# Fitting a nanobody to an archaeal SRP19

At the centre of this site is a target leucine that offers a binder both backbone hydrogen bonding and a hydrophobic side chain. It belongs to the signal recognition particle 19 kDa protein of Candidatus Bathyarchaeota archaeon.

Target sequence: MLRVISLRGRGKIRIWPAYFNIQYSREEGRRVPRSIAVRDPKIDELEKAALELGLKPILKPGAAYSKHPWKKTGVLLVDKKGSKKETIKMIAEELK

Starting nanobody: DVQLVESGGGLVQPGGSLRLSCAASGFTFSSLSMGWFRQAPGKEREFIGAITGSGRGTRYAISERGRFTISRDNSKNTLYLQMNSLRPEDTAVYYCAAVYVGSYIIFQPEDYFYWGQGTLVTVSS

Predicted structure:
Amino acid sequence: MLRVISLRGRGKIRIWPAYFNIQYSREEGRRVPRSIAVRDPKIDELEKAALELGLKPILKPGAAYSKHPWKKTGVLLVDKKGSKKETIKMIAEELK
Amino acid sequence: DVQLVESGGGLVQPGGSLRLSCAASGFTFSSLSMGWFRQAPGKEREFIGAITGSGRGTRYAISERGRFTISRDNSKNTLYLQMNSLRPEDTAVYYCAAVYVGSYIIFQPEDYFYWGQGTLVTVSS
Repeated sequence: MLRVISLRGRGKIRIWPAYFNIQYSREEGRRVPRSIAVRDPKIDELEKAALELGLKPILKPGAAYSKHPWKKTGVLLVDKKGSKKETIKMIAEELK
Repeated sequence: DVQLVESGGGLVQPGGSLRLSCAASGFTFSSLSMGWFRQAPGKEREFIGAITGSGRGTRYAISERGRFTISRDNSKNTLYLQMNSLRPEDTAVYYCAAVYVGSYIIFQPEDYFYWGQGTLVTVSS
């Protein structure tokens, strides 16, 4: 009946702007080395990068990363290309 | 039982404006994430813009350069596309689309479950 776009458990992964933020420590949520991180990336920049990479992004505006519940950055759900770690690296390189 | 119907298409001169409507019936409208797409002859269906169920979140294709505005009136179960500064390359069949994931912005046409039949917009002198 309702067609659920595979939002959970079906090849989509959550990608938060904090993963790429050079201003954050790894404890604060950065998931890439500072050498490929960027300053204060916005969700629309991640969206553009994911579209260019063919990752078929879905945007949930207003979502907040659990480590920063006061900051409603939004979240992308993207196709996984290889591992989640590899997908995050691909996005980081496209952001640069 | 459920239906999306586009209207407002027609012939318009370059530089003109046009407002498209998409009337929804049989839906819980405020729970629908919705989008506008277009397809010119010989081209792939192109994303124009999308809007969350509440209307608070919107996103537009970069190619629109601020000429188009998507909005919705949940009290009238209607989605709108305001198109300004129209050009001949805007000539296409325009489609509205919907899916019951109202908190999300959906970019890919294959992720929309419900589609209207389209309304033709022709931009020509």

All structures and binding changes here are computed predictions, not laboratory measurements. Residues are numbered sequentially along each chain, without an antibody numbering scheme.

That leucine, target Leu59, lies in a strand met by the nanobody's CDR3 loop, while CDR2 reaches target Pro61 and Glu47. Each trial makes substitutions in the best nanobody so far, called the working design, and is compared with it.

## CDR3 along the target strand

Problem 1. How should a variant with isoleucine in place of Gly57 and tryptophan in place of Ile105 rank against the working design?

Solution. Far below it in predicted binding, so neither is kept. Gly57 in CDR2 only grazes target Pro61, whereas Ile105 in CDR3 packs against target Leu59 and Pro61 and bonds to the leucine's backbone. The variant has no reliable pose. Tryptophan may crowd the strand, but this trial cannot separate the substitutions.

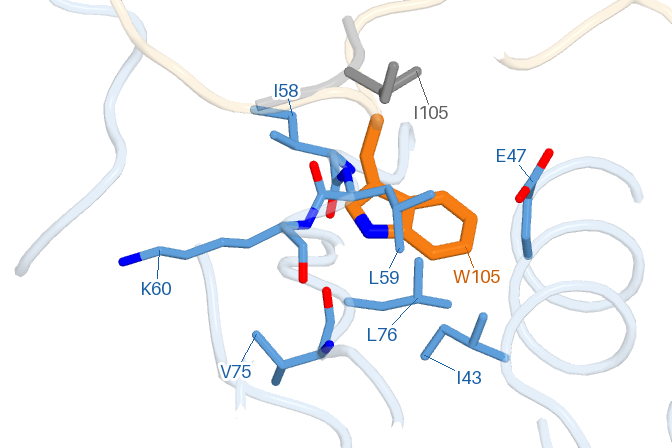
Tryptophan (orange) in place of Ile105 (gray), laid onto the earlier pose, with target residues including Glu47, Leu59 and Lys60 in blue. The close-ups each come from a single predicted structure, whose polar contacts are dashed; only those that persist from model to model count as bonds in the text.

Problem 2. Histidine in place of Phe107 and tyrosine in place of Phe113: keep or toss?

Solution. Toss; predicted binding worsens. In CDR3, Phe107 lies against target Glu47, Pro57 and Leu59, and Phe113 against target Arg3. The variant cannot be placed with confidence. Both rings become more polar, which may suit their packing less well, though either could be responsible.

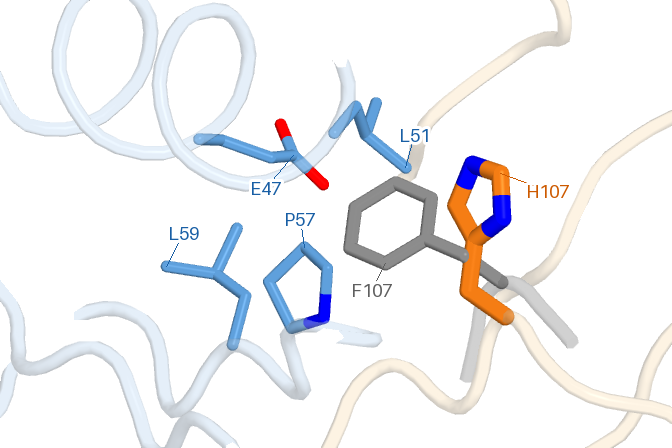
Histidine in place of Phe107, with target Glu47, Leu51, Pro57 and Leu59.

Problem 3. With glutamate in place of Ser103, is the nanobody expected to keep, gain or lose binding?

Solution. Likely to keep it, and the working design stands. Both side chains merely brush target Leu59, Lys60 and Pro61, and the new charge forms no salt bridge with the lysine. Framework Ile62 loses its contact with target Lys48 at no apparent cost.

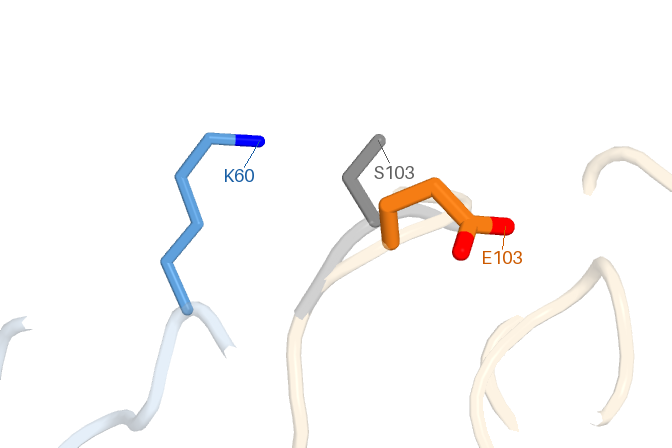
Glutamate in place of Ser103, with target Lys60.

Problem 4. True or false: tyrosine in place of Ile106 weakens predicted binding.

Solution. True, and greatly, so isoleucine stays. Ile106 rests against target Ile58, a pairing of hydrophobic side chains on the strand. No dependable pose emerges with tyrosine, whose longer ring and polar tip may not fit there.

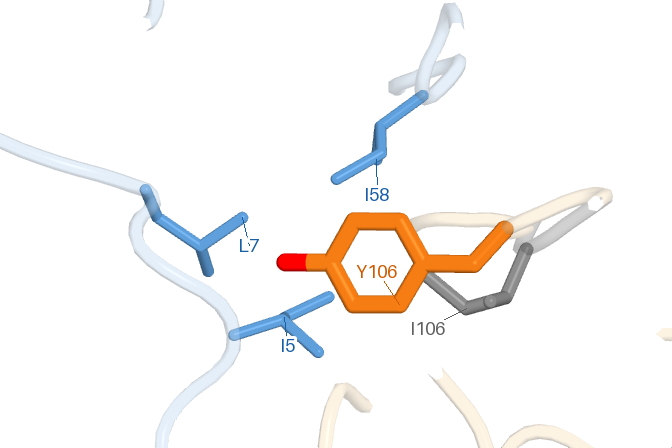
Tyrosine in place of Ile106, laid onto the earlier pose, with target Ile5, Leu7 and Ile58.

Problem 5. Where does tyrosine in place of Ile105 rank against the working design?

Solution. Far below it in predicted binding, and it is dropped. Ile105 packs against target Leu59 right where the backbones hydrogen bond. The variant's pose is uncertain, but a bulky ring could plausibly hold those backbones apart.

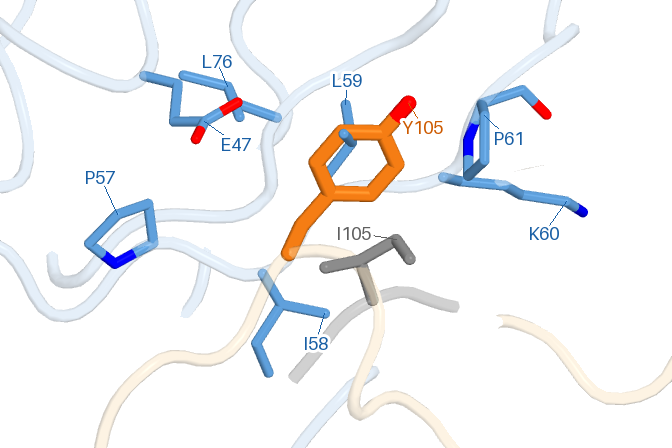
Tyrosine in place of Ile105, laid onto the earlier pose, with target Glu47, Leu59 and Pro61.

## CDR2 and its partners in CDR3

Problem 6. Phenylalanine in place of Gly57: keep or toss?

Solution. Keep; predicted binding improves, and this becomes the working design. Glycine hardly reaches target Pro61, while phenylalanine packs against it. Aromatic faces pair well with proline rings, which probably explains the gain. Elsewhere, binder Asp111 acquires a salt bridge with target Arg10.

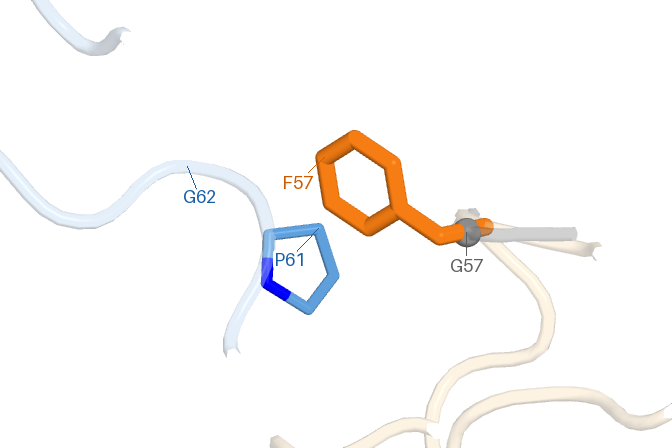
Phenylalanine in place of Gly57, with target Pro61 and Gly62.

Problem 7. With aspartate in place of Arg59 and arginine in place of Tyr104, is binding expected to hold, rise or fall?

Solution. Likely to fall sharply, so both are discarded. Binder Arg59 forms a salt bridge with Glu47 on a target helix and leans on target Leu59. Tyr104 covers target Leu7, Ile58, Lys60 and Leu77. No trustworthy pose results. An acid facing glutamate and a charge on a largely hydrophobic patch are both plausible causes.

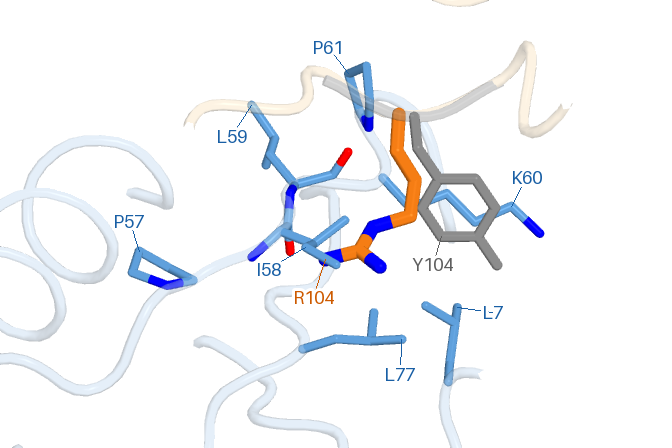
Arginine in place of Tyr104, laid onto the earlier pose, with target Leu7, Ile58, Lys60 and Leu77.

Problem 8. True or false: alanine in place of Arg59, with tyrosine in place of Glu110, weakens predicted binding.

Solution. True, by a wide margin, and neither is kept. Binder Arg59 pairs with target Glu47, and Glu110 in CDR3 with target Lys56. The variant has no settled pose, and neither replacement can form a salt bridge. How much each loss matters is unresolved.

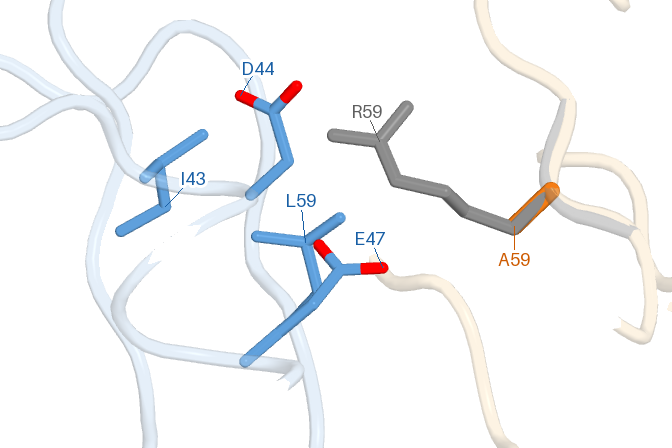
Alanine in place of Arg59, laid onto the earlier pose, with target Ile43, Asp44, Glu47 and Leu59.

Problem 9. How should threonine in place of Phe57 rank against the working design?

Solution. Below it in predicted binding, so phenylalanine stays. Threonine still packs against target Pro61, but binder Ile105 loses its own contact with that proline. A small, polar side chain presumably covers the proline less well than a broad ring.

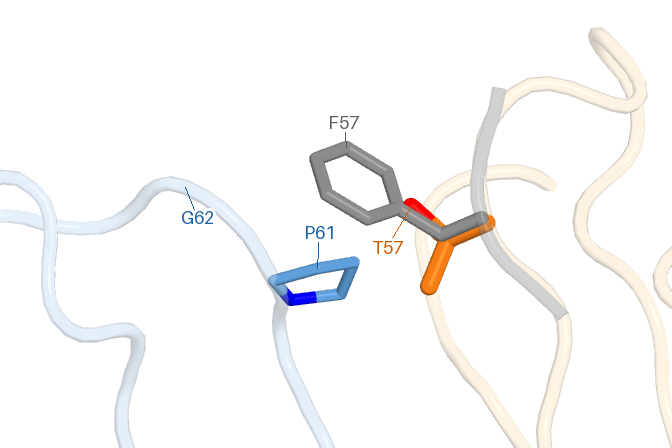
Threonine in place of Phe57, with target Pro61 and Gly62.

Problem 10. Tyrosine in place of Phe57 and lysine in place of Arg59: keep or toss?

Solution. Toss; modelled binding worsens. Tyrosine still meets target Pro61. Lysine forms salt bridges with target Asp44 and Glu47 and stays against Leu59, but lacks arginine's packing against Glu47. Binder Val101 also gains contact with target Ile5. These contacts do not clearly explain the decline, and neither substitution is isolated.

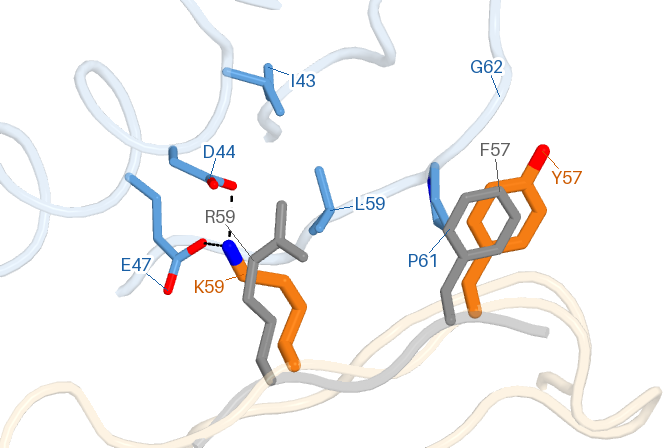
Lysine in place of Arg59 and tyrosine in place of Phe57, with target Asp44, Glu47, Leu59 and Pro61.

Problem 11. With only tryptophan in place of Ile105, is the working design expected to keep, gain or lose binding?

Solution. Likely to lose a great deal, so Ile105 remains. Isoleucine sits against target Leu59 and Pro61, while tryptophan again gives no reliable pose. This substitution is damaging even without its companion from the first trial. Together with the tyrosine result, it suggests little room beside the backbone hydrogen bond.

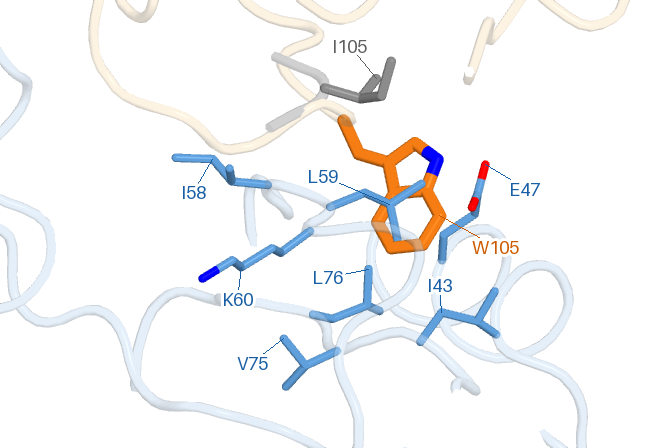
Tryptophan in place of Ile105, laid onto the earlier pose, with target Ile43, Glu47, Leu59 and Leu76.

Problem 12. True or false: tyrosine in place of Arg59 makes the modelled binding less tight.

Solution. True, and arginine stays. Tyrosine packs against target Asp44, Glu47 and Leu59, but offers Glu47 a hydrogen bond instead of a salt bridge. Elsewhere, binder Arg65 pairs with target Asp44, Phe57 reaches target Gly62, and Phe107 reaches target Ile58, while binder Glu110 and Asp111 lose their salt bridges to target Lys56 and Arg10. The lost charge pairs may outweigh the new contacts.

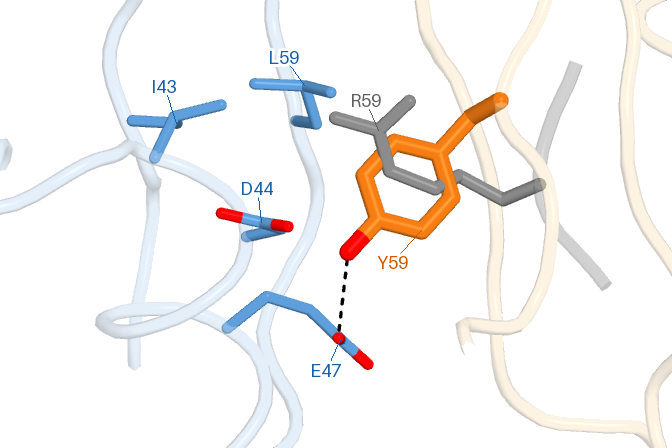
Tyrosine in place of Arg59, with target Ile43, Asp44, Glu47 and Leu59.

## The flanks and centre of the interface

Problem 13. Where does tryptophan in place of Tyr114 rank against the working design?

Solution. Level with it in predicted binding, and it is not adopted. At the end of CDR3, Tyr114 only skims target Met1 and Arg3, and tryptophan makes no lasting contact, suggesting a peripheral position. Binder Asp111 loses its salt bridge to target Arg10 without evident penalty.

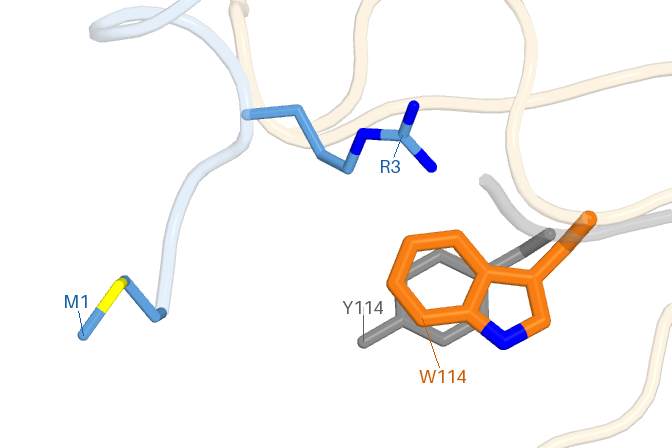
Tryptophan in place of Tyr114, with target Met1 and Arg3.

Problem 14. Methionine in place of both Arg59 and Ser103: keep or toss?

Solution. Toss; predicted binding is far worse, with no dependable pose. Methionine cannot reproduce arginine's salt bridge to target Glu47. Ser103 scarcely meets the target strand and tolerates glutamate, so losing arginine is the likelier cause, though that is not isolated here.

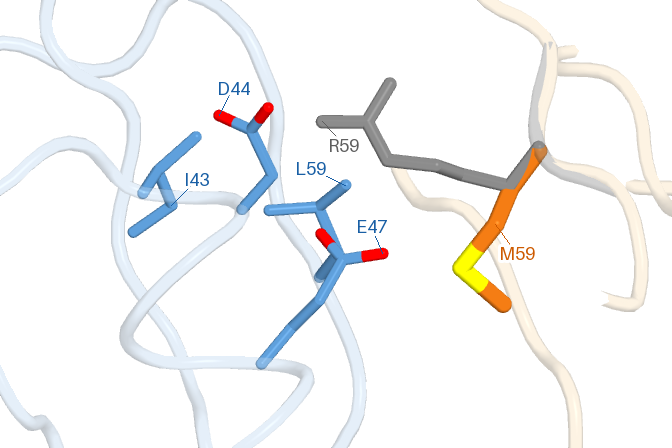
Methionine in place of Arg59, laid onto the earlier pose, with target Ile43, Asp44, Glu47 and Leu59.

Problem 15. With aspartate in place of Phe113, is binding expected to hold, rise or fall?

Solution. Likely to rise, and Asp113 joins the working design. Phenylalanine packs against target Arg3, which aspartate hardly touches. Binder Tyr100 and Tyr104 also lose packing with target Leu2 and Leu7, respectively. The contacts do not explain the gain; perhaps a smaller side chain sits more easily beside the target's N-terminal segment.

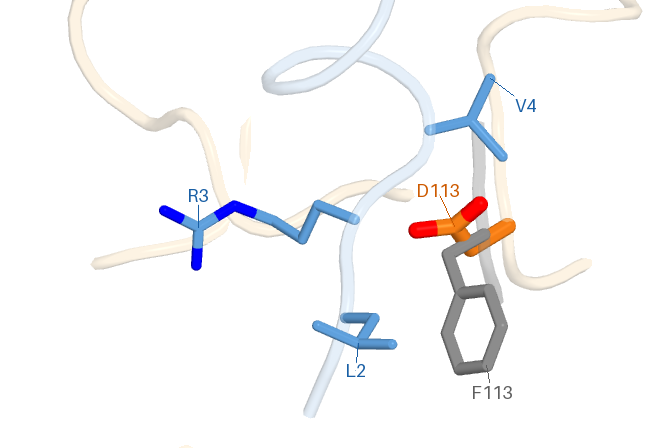
Aspartate in place of Phe113, with target Leu2, Arg3 and Val4.

Problem 16. True or false: isoleucine in place of Val99, with asparagine in place of Tyr100, weakens predicted binding.

Solution. False; predicted binding is tighter, and both enter the working design. At the start of CDR3, Val99 packs against target Arg3 and Tyr100 against target Met1. Their replacements do less: Ile99 grazes target Leu7 and Arg10, and Asn100 has no steady partner.

Other contacts rearrange. Binder Phe107 trades target Leu59 for Leu51, and Ile105 loses target Pro61. Binder Asp111 gains a salt bridge with target Lys12 and packing with target Ile58. The benefit may come from the loop resettling, and neither substitution can be credited alone.

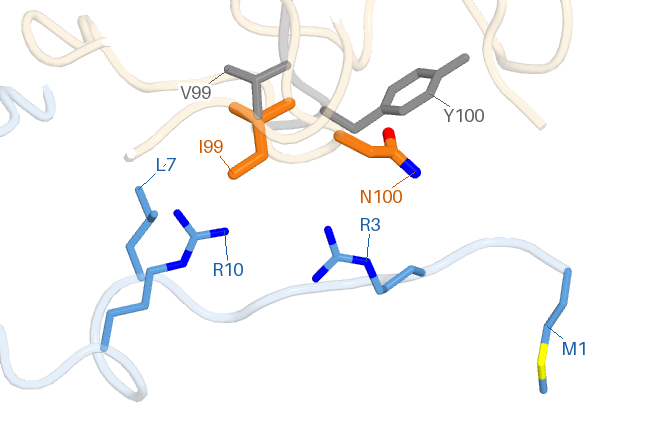
Isoleucine in place of Val99 and asparagine in place of Tyr100, with target Met1, Arg3, Leu7 and Arg10.

Problem 17. How should tyrosine in place of Asp111 rank against the working design?

Solution. Level with it in computed binding, so aspartate stays. Asp111 has a backbone hydrogen bond with target Arg10, besides its contacts with target Lys12 and Ile58. Tyrosine instead hydrogen bonds to Lys12 and packs against target Lys12, Lys56 and Ile58. Binder Ile105 regains target Pro61, while Ile106 loses target Ile58. Added packing seems to offset the lost salt bridge.

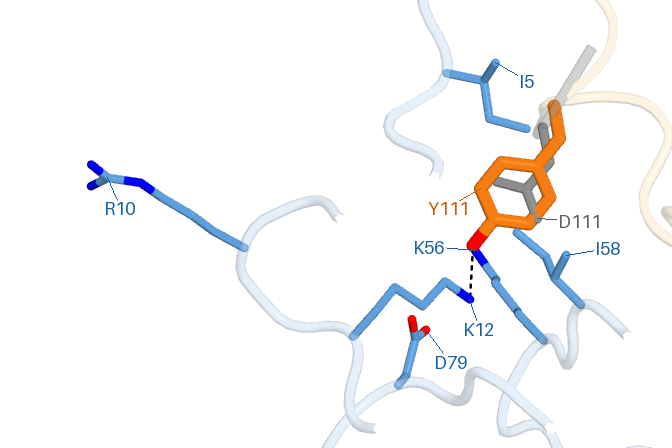
Tyrosine in place of Asp111, with target Arg10, Lys12, Lys56 and Ile58.

Problem 18. Valine in place of Asp113: keep or toss?

Solution. Either; predicted binding is about the same, and the working design retains aspartate. By now Asp113 forms a salt bridge with target Arg10, whereas valine makes no steady contact. The earlier gain here may therefore owe more to removing phenylalanine than to adding a charge.

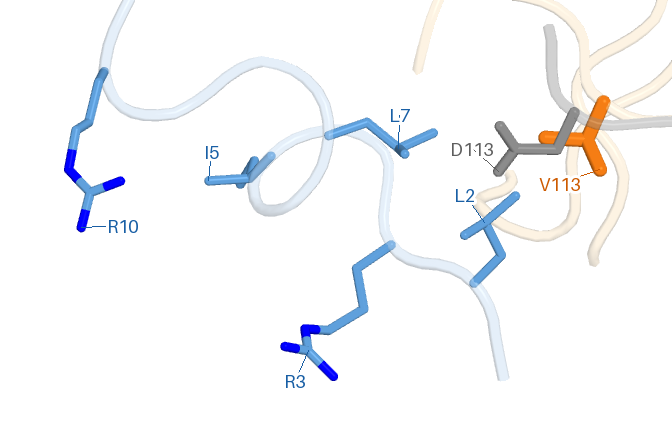
Valine in place of Asp113, with target Arg3, Ile5, Leu7 and Arg10.

Problem 19. With tryptophan in place of Tyr104, is the nanobody expected to keep, gain or lose binding?

Solution. Likely to lose heavily, so tyrosine stays. Tryptophan retains target Ile58, Lys60 and Leu77 and exchanges target Leu7 for Ile5 and Leu59, but the nanobody shifts. Binder Thr52 leaves target Pro61, and Asp111 gives up target Lys12 and Ile58 for a salt bridge with target Arg8. Binder Ile62 and Ile105 regain target Lys48 and Pro61. The larger ring apparently fits only by displacing the rest of the interface.

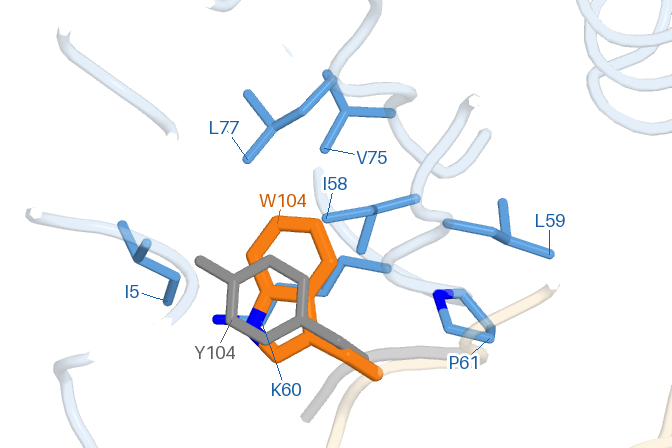
Tryptophan in place of Tyr104, with target Ile5, Ile58, Leu59, Lys60 and Leu77.

## The whole interface

The best design is that of trial 16, with phenylalanine in place of Gly57, isoleucine in place of Val99, asparagine in place of Tyr100 and aspartate in place of Phe113. Its predicted binding is far better than the starting nanobody's, and its interface is modelled with confidence.

Final nanobody: DVQLVESGGGLVQPGGSLRLSCAASGFTFSSLSMGWFRQAPGKEREFIGAITGSGRFTRYAISERGRFTISRDNSKNTLYLQMNSLRPEDTAVYYCAAINVGSYIIFQPEDYDYWGQGTLVTVSS

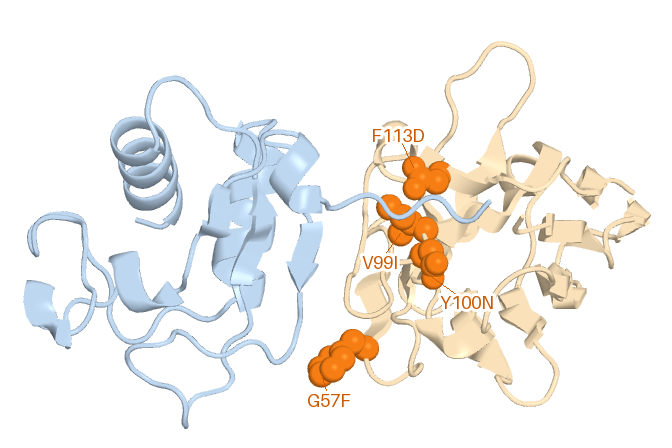
The final complex, with the target pale blue, the binder pale orange and side chains that differ from the start as orange spheres.

The predictions favor a closely sized hydrophobic stretch of CDR3 along the target strand. Tyr104 covers the patch around target Ile58 and Leu77, Ile105 bonds to the backbone of target Leu59, and Ile106 rests on target Ile58. Phe107 extends the packing to target Leu51 and Pro57, although it is never varied alone. In CDR2, they favor phenylalanine at 57, joining Thr52 against target Pro61, and arginine at 59 facing target Glu47.

Binder acids at 110, 111 and 113 meet target Lys56, Lys12 and Arg10, but the last two charges are individually replaceable. Position 113 does well with aspartate or valine, while 103 tolerates glutamate and 114 tryptophan. The predictions argue against large aromatics at 105 or 106, tryptophan at 104, and giving up Arg59.